Student: The target is a DUF771 domain-containing protein from an unclassified Lactobacillus.

Target sequence: MVQSIKLAELEIPIPKGFRIITDEEFNDLNQKADYGRWWSMKDVEERYHRKRNWILGVLYNPKFKPLLEHKAVMYGGKGGKSVYLFEPTKFSKFMREWFPEIDKEMSNGYLNVKKAN

Starting minibinder: NLARKYFEENPDTVDGVLEIQADYIKDNPEEFEPGEEYEISAPISDDFILTMHFVVDENGKIKRPINQLTHKKTGEFVDAKGKIDYDEDN

Here is the predicted structure of the unmutated complex.
Amino acid sequence: MVQSIKLAELEIPIPKGFRIITDEEFNDLNQKADYGRWWSMKDVEERYHRKRNWILGVLYNPKFKPLLEHKAVMYGGKGGKSVYLFEPTKFSKFMREWFPEIDKEMSNGYLNVKKAN
Amino acid sequence: NLARKYFEENPDTVDGVLEIQADYIKDNPEEFEPGEEYEISAPISDDFILTMHFVVDENGKIKRPINQLTHKKTGEFVDAKGKIDYDEDN
Repeated sequence: MVQSIKLAELEIPIPKGFRIITDEEFNDLNQKADYGRWWSMKDVEERYHRKRNWILGVLYNPKFKPLLEHKAVMYGGKGGKSVYLFEPTKFSKFMREWFPEIDKEMSNGYLNVKKAN
Repeated sequence: NLARKYFEENPDTVDGVLEIQADYIKDNPEEFEPGEEYEISAPISDDFILTMHFVVDENGKIKRPINQLTHKKTGEFVDAKGKIDYDEDN
């Protein structure tokens, strides 16, 4: 879409019911509109750019699970197709405030894999 | 047996960690040579570890899993057969 060209001395009234906002303002409003919606696992994967397995590792790490269960995350917990629900305000706060510890714990390798031979 | 008590009191937590282990294997097939035996372990609490012994097939599917929940200090353990269906990956 071609943006308008401003002509000197020309005022174009904004139609009733419309306003002009910056892209930053638009994105901020969209972010706030999500505050009452619980996040699915897929929403969390997309927001934090991490796969399900990584996120589950955070959720079940003994250091973090007591901080999250029944507070920020409803654990699905059963067999393969479990449904997890995240309260966005509390979970995002956890991810921000605990970032250094999450980085440390997940970099140390929550899962230990070795060949049996 | 402390491991049995933990498993009976926390079956959902054990199932969750079993799911994490299965998902990791499925999502990272390049780490596993088909036909070779592997062990994957994870802490559950300060005192317990969950270990799976397994083999993968050429498609990365888990074969012959043996799952054990172990109390680290005493060595007490229990067979941690959860509800995970290793053949259902949809």

Every structure and effect discussed here is computed, and none rests on a measurement.

What does the binder swap D12E do?

Tutor: Predicted binding is about the same, so the starting design remains the baseline. In the binder's second helix, D12 only grazes target Y60, G77 and K78. The longer glutamate rests against K78, to no evident benefit.

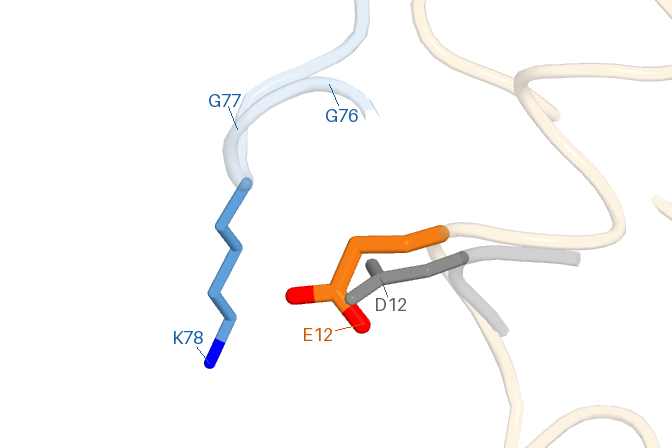
D12E beside target G76, G77 and K78, with the old side chain gray, the new one orange and target residues blue. Dashes in these pictures mark polar contacts in a single prediction; the discussion ignores those that don't recur across predictions.

Student: What about A42G, in the binder's first strand?

Tutor: Predicted binding hardly changes, and the baseline stays. Removing the methyl group loses most of the contact with target Y110. Elsewhere, binder T13 and V17 leave target K65 and Y60, while binder E19 gains a possibly compensating hydrogen bond to target Y84.

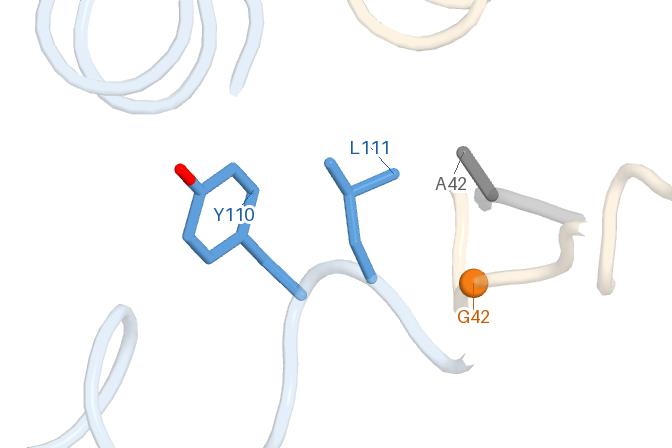
A42G with target Y110 and L111.

Student: And T13D, in the second helix?

Tutor: It leaves predicted binding much as it was and is not kept. A hydrogen bond to target K65 becomes a salt bridge, but the new negative charge also sits near target E69. Attraction and repulsion may cancel.

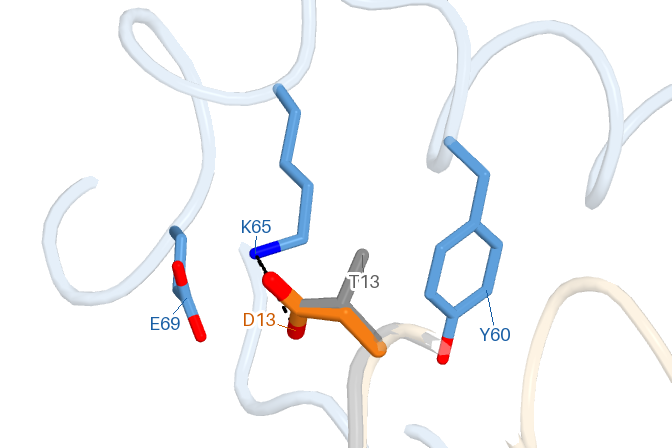
T13D with target Y60, K65 and E69.

Student: How does the strand swap P43I fare?

Tutor: Predicted binding is similar, so proline stays. It lies against target Y110 and makes a backbone hydrogen bond to it. Isoleucine scarcely reaches Y110, and binder A42 loses that contact too. A new salt bridge from binder E36 to target K115 may offset this.

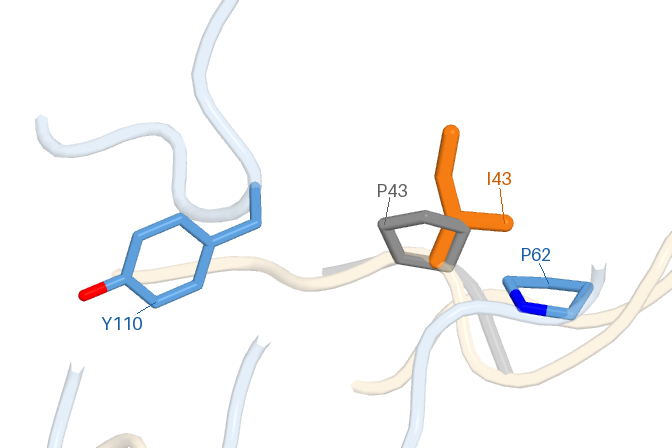
P43I with target P62 and Y110.

Student: Suppose that strand takes Y38E, I40T, A42Q and I44T together?

Tutor: Predicted binding is far weaker, and the mutant is dropped. In the baseline, binder Y38 meets target K115, I40 meets target L111 and V113, A42 meets target Y110, and I44 brushes target Y60 and P62. The mutant cannot be placed reliably on the target. Making this largely nonpolar strand polar probably spoils its fit, though no single swap can be blamed.

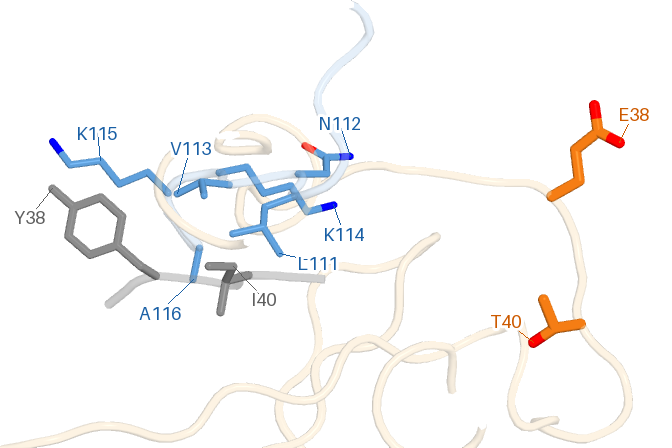
I40T and Y38E, laid onto the earlier design's pose, with target residues L111 through A116.

Student: What happens with G16S, in the second helix?

Tutor: This is predicted to strengthen binding greatly, and it becomes the baseline. Glycine hardly contacts target Y60, whereas serine nestles against it and forms a hydrogen bond. A small hydroxyl side chain appears to suit that tyrosine well, even though binder T13 lets go of target K65 and binder E19 loses its salt bridge to target R52.

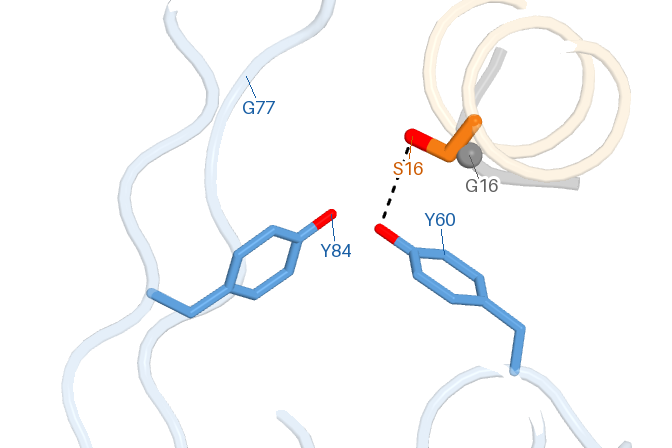
G16S with target Y60, G77 and Y84.

Student: And E36Y, in the loop before the first strand?

Tutor: No real change in binding is predicted, so it is set aside. In this baseline, binder E36 lies along target K115 and forms a salt bridge with it. Tyrosine keeps the contact without the charge, suggesting that the bridge is dispensable.

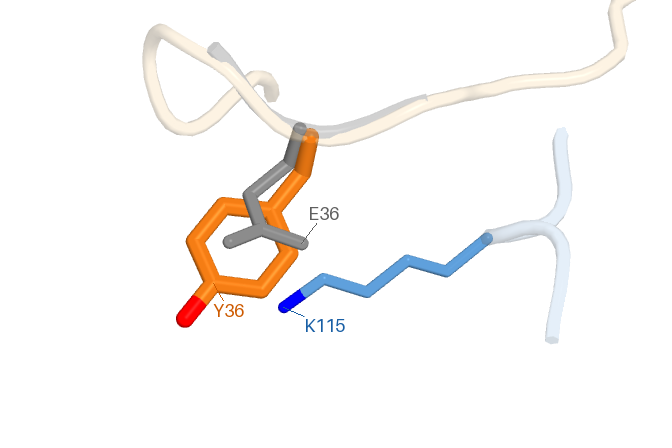
E36Y with target K115.

Student: What about E36P?

Tutor: Predicted binding is stronger, and the swap joins G16S in the baseline. Proline also touches target K115 without a salt bridge, and binder D12 loses its bridge to target K78. Since tyrosine keeps the same contact without a gain, the contacts don't explain this. Proline may help by stiffening the loop that leads into the strand.

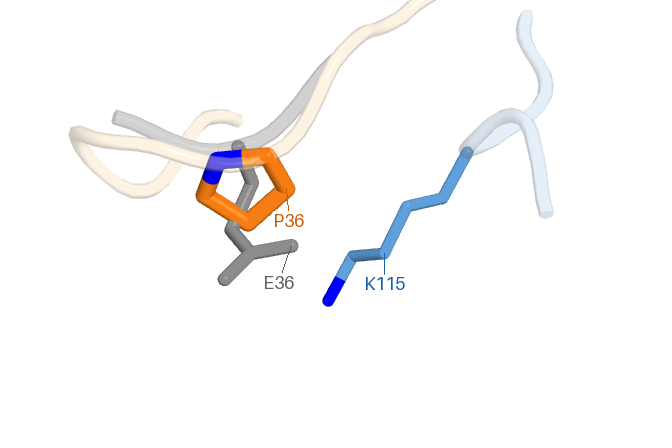
E36P with target K115.

Student: How does a mutant with F7Y, Q21M, F48L and H53R do?

Tutor: It is predicted to strengthen binding, and all four swaps are carried forward. In the second helix, Q21 only skims target L111, while the flexible, nonpolar methionine settles against it. Binder Y24 also gains contact with target N53 and V113. Binder position 7, in the first helix, and positions 48 and 53, in the second strand, have no lasting target contact before or after. Q21M is thus a plausible contributor, but its effect is not isolated.

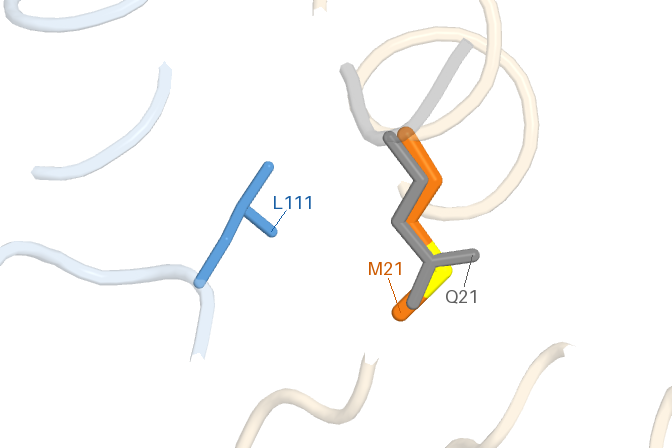
Q21M with target L111.

Student: What does S45W do in the first strand?

Tutor: It weakens predicted binding sharply, so serine stays. Serine sits at the edge of target P62, and tryptophan finds no stable partner. Binder T13, S16 and V17 all lose their packing against target Y60, although binder I20 picks up target Y110 and binder E39 picks up target A116. The bulky ring may disturb how the helix is seated.

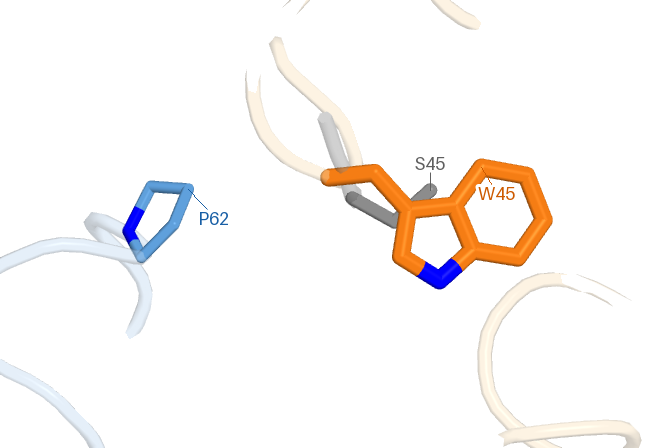
S45W with target P62.

Student: And A22V, in the second helix?

Tutor: Predicted binding holds level, and the baseline stands. Neither side chain engages the target consistently, so the added nonpolar bulk presumably has nothing there to meet.

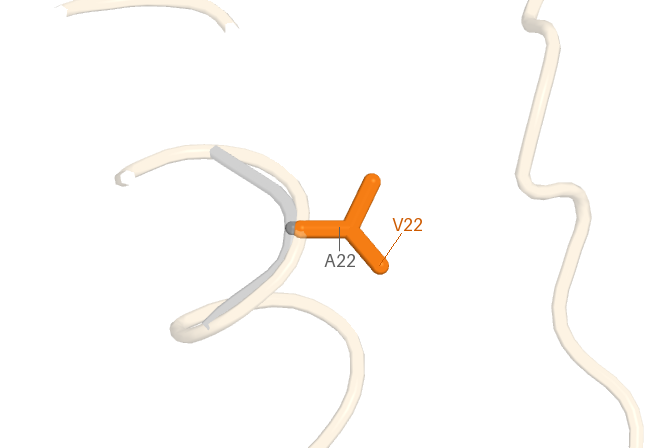
A22V, with no target residue near enough to draw.

Student: What about S41G, in the first strand?

Tutor: Binding is predicted to stay about the same, and serine is retained. The hydrogen bond to target N112 runs between backbones, so glycine makes it too, which may explain the tolerance. Binder M21 does slip off target L111, without evident cost.

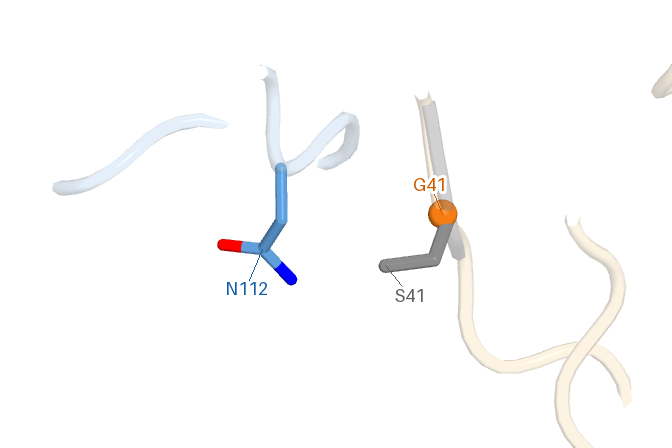
S41G with target N112.

Student: What does A42G do on the present baseline?

Tutor: Now predicted binding is much weaker, and alanine stays. Close contact with target Y110 fades again, but this time binder P43 also loses its backbone hydrogen bond to Y110, binder I20 leaves target L111, and binder Y24 leaves target N53. The methyl group, or alanine's stiffer backbone, seems to support the surrounding interface here. A swap tolerated in one design can be costly in another.

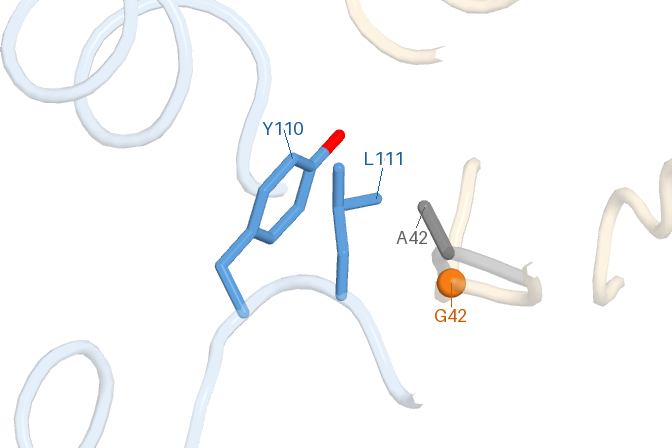
A42G with target Y110 and L111.

Student: What if M21Q, P36E, L48F and R53H restore those starting residues?

Tutor: That is predicted to weaken binding greatly, so the baseline holds. Binder positions 21 and 36 keep only glancing contact with target L111 and K115, respectively, and binder E37 stops resting on target A116. Binder positions 48 and 53 still have no regular partner on the target. This points toward methionine and proline, without separating their effects from the others.

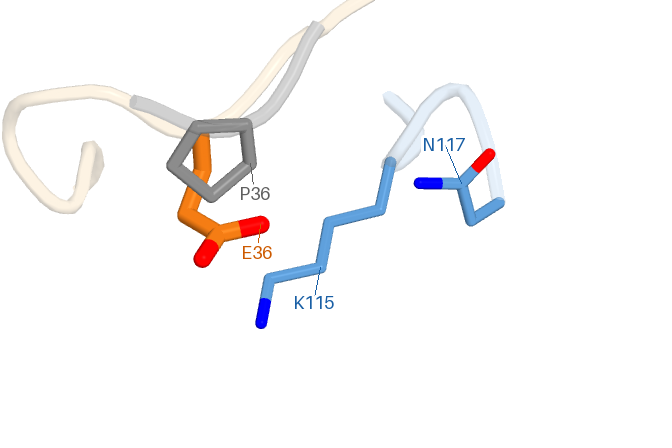
P36E with target K115 and N117.

Student: How about D12Q, T13Y, Y24F and P36Y together?

Tutor: Predicted binding is weaker, and none is kept. The binder shifts on the target. Its residue 12 loses a faint contact with target K78, residue 13 moves from target Y60 to P62, and residue 24 trades target N53 for L56 and Y60 while keeping L111 and V113. Binder residue 36 still meets target K115.

Binder I20 and D23 now reach target K65, but binder S16 and V17 come away from target Y60, breaking the serine's hydrogen bond. That loss may be the main cost, though which swap causes it is unclear.

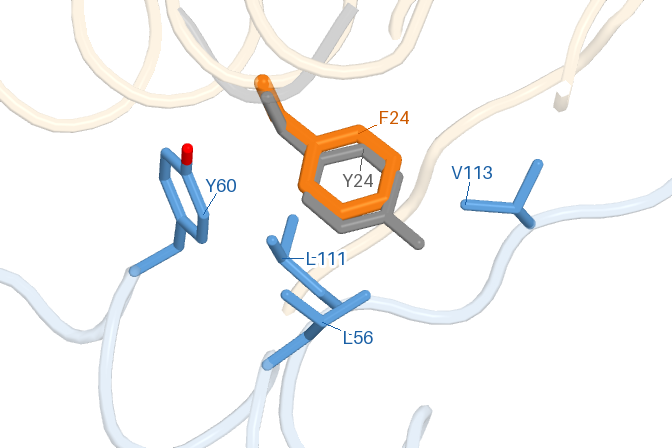
Y24F, with the old binder laid onto the new pose, beside target L56, Y60, L111 and V113.

Student: And K83Y, in a loop near the binder's end?

Tutor: The mutant is roughly neutral for predicted binding and is not adopted. Lysine only brushes target K78, and tyrosine holds no contact. Binder E19 gains a hydrogen bond to the backbone of target G80, apparently to little effect.

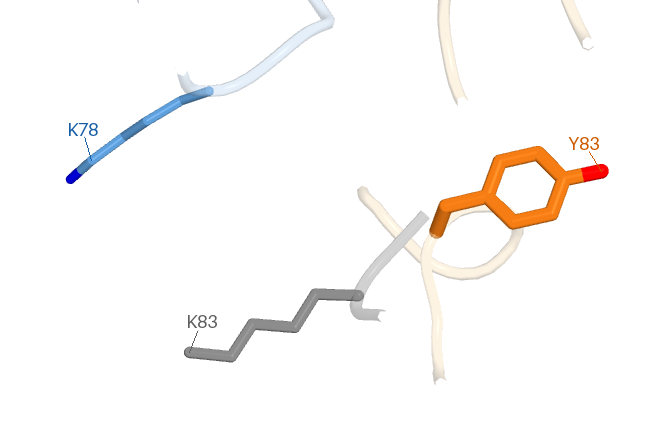
K83Y with target K78.

Student: What does E19D do in the second helix?

Tutor: Predicted binding is essentially unchanged, so glutamate remains. The shorter aspartate loses the hydrogen bond to target S82, which suggests that this bond contributes little.

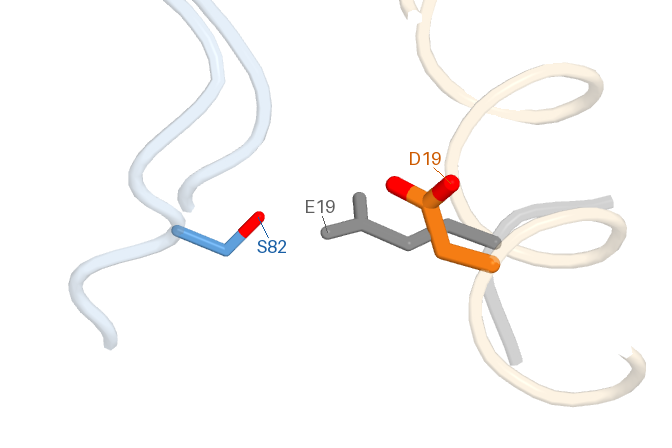
E19D with target S82.

Student: What about D15F, M21F, Y24F and F32L?

Tutor: Together they are predicted to weaken binding, and the baseline is unchanged. Binder position 15 stays clear of the target, and F21 meets target L111 as methionine does. Without its hydroxyl, binder residue 24 keeps target L111 and V113 but loses N53. In the binder's loop, leucine at 32 hardly reaches target V113, which phenylalanine covers. Either loss could matter, but the swaps cannot be judged separately.

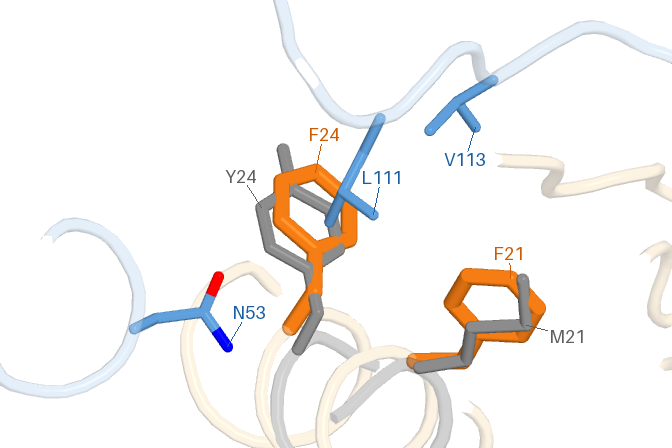
Y24F and M21F with target N53, L111 and V113.

Student: Which design is best overall?

Tutor: The one carrying F7Y, G16S, Q21M, E36P, F48L and H53R. Its predicted binding is far stronger than the starting design's, and its interface is modelled with confidence.

Final sequence: NLARKYYEENPDTVDSVLEIMADYIKDNPEEFEPGPEYEISAPISDDLILTMRFVVDENGKIKRPINQLTHKKTGEFVDAKGKIDYDEDN

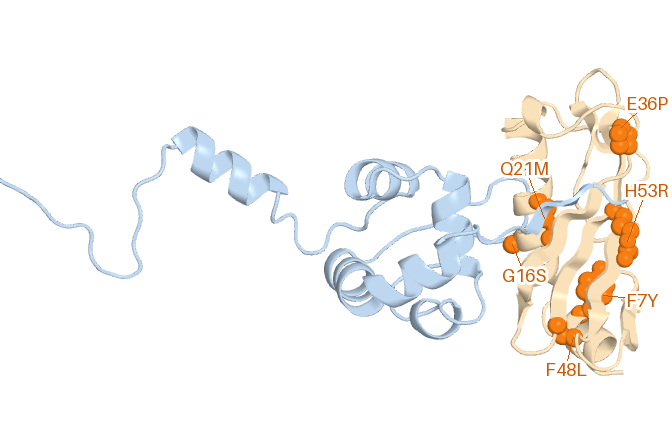
The whole final complex, with the target pale blue, the binder pale orange and side chains that differ from the start as orange spheres.

Student: So what does this target want from a binder?

Tutor: The predictions favor a helix and a strand working together. On the binder's helix, they favor a small hydrogen-bonding serine at 16 against target Y60, the clearest single gain, flanked by T13 and V17. Nonpolar side chains at binder I20, M21 and I40, with aromatic ones at Y24 and F32, cover target L111 and V113. Tyrosine at 24 also reaches target N53.

The binder's strand and preceding loop pair with the target's backbone, joining binder E37, E39 and S41 to target A116, K114 and N112. Proline is favored at binder position 36, which joins Y38 against target K115, and alanine at 42 against target Y110.

The predictions argue against making that strand broadly polar, putting a bulky ring at 45, using glycine at 42 in the improved design, or drawing the helix off target Y60. Adjusting salt bridges and hydrogen bonds around the rim does little for predicted binding.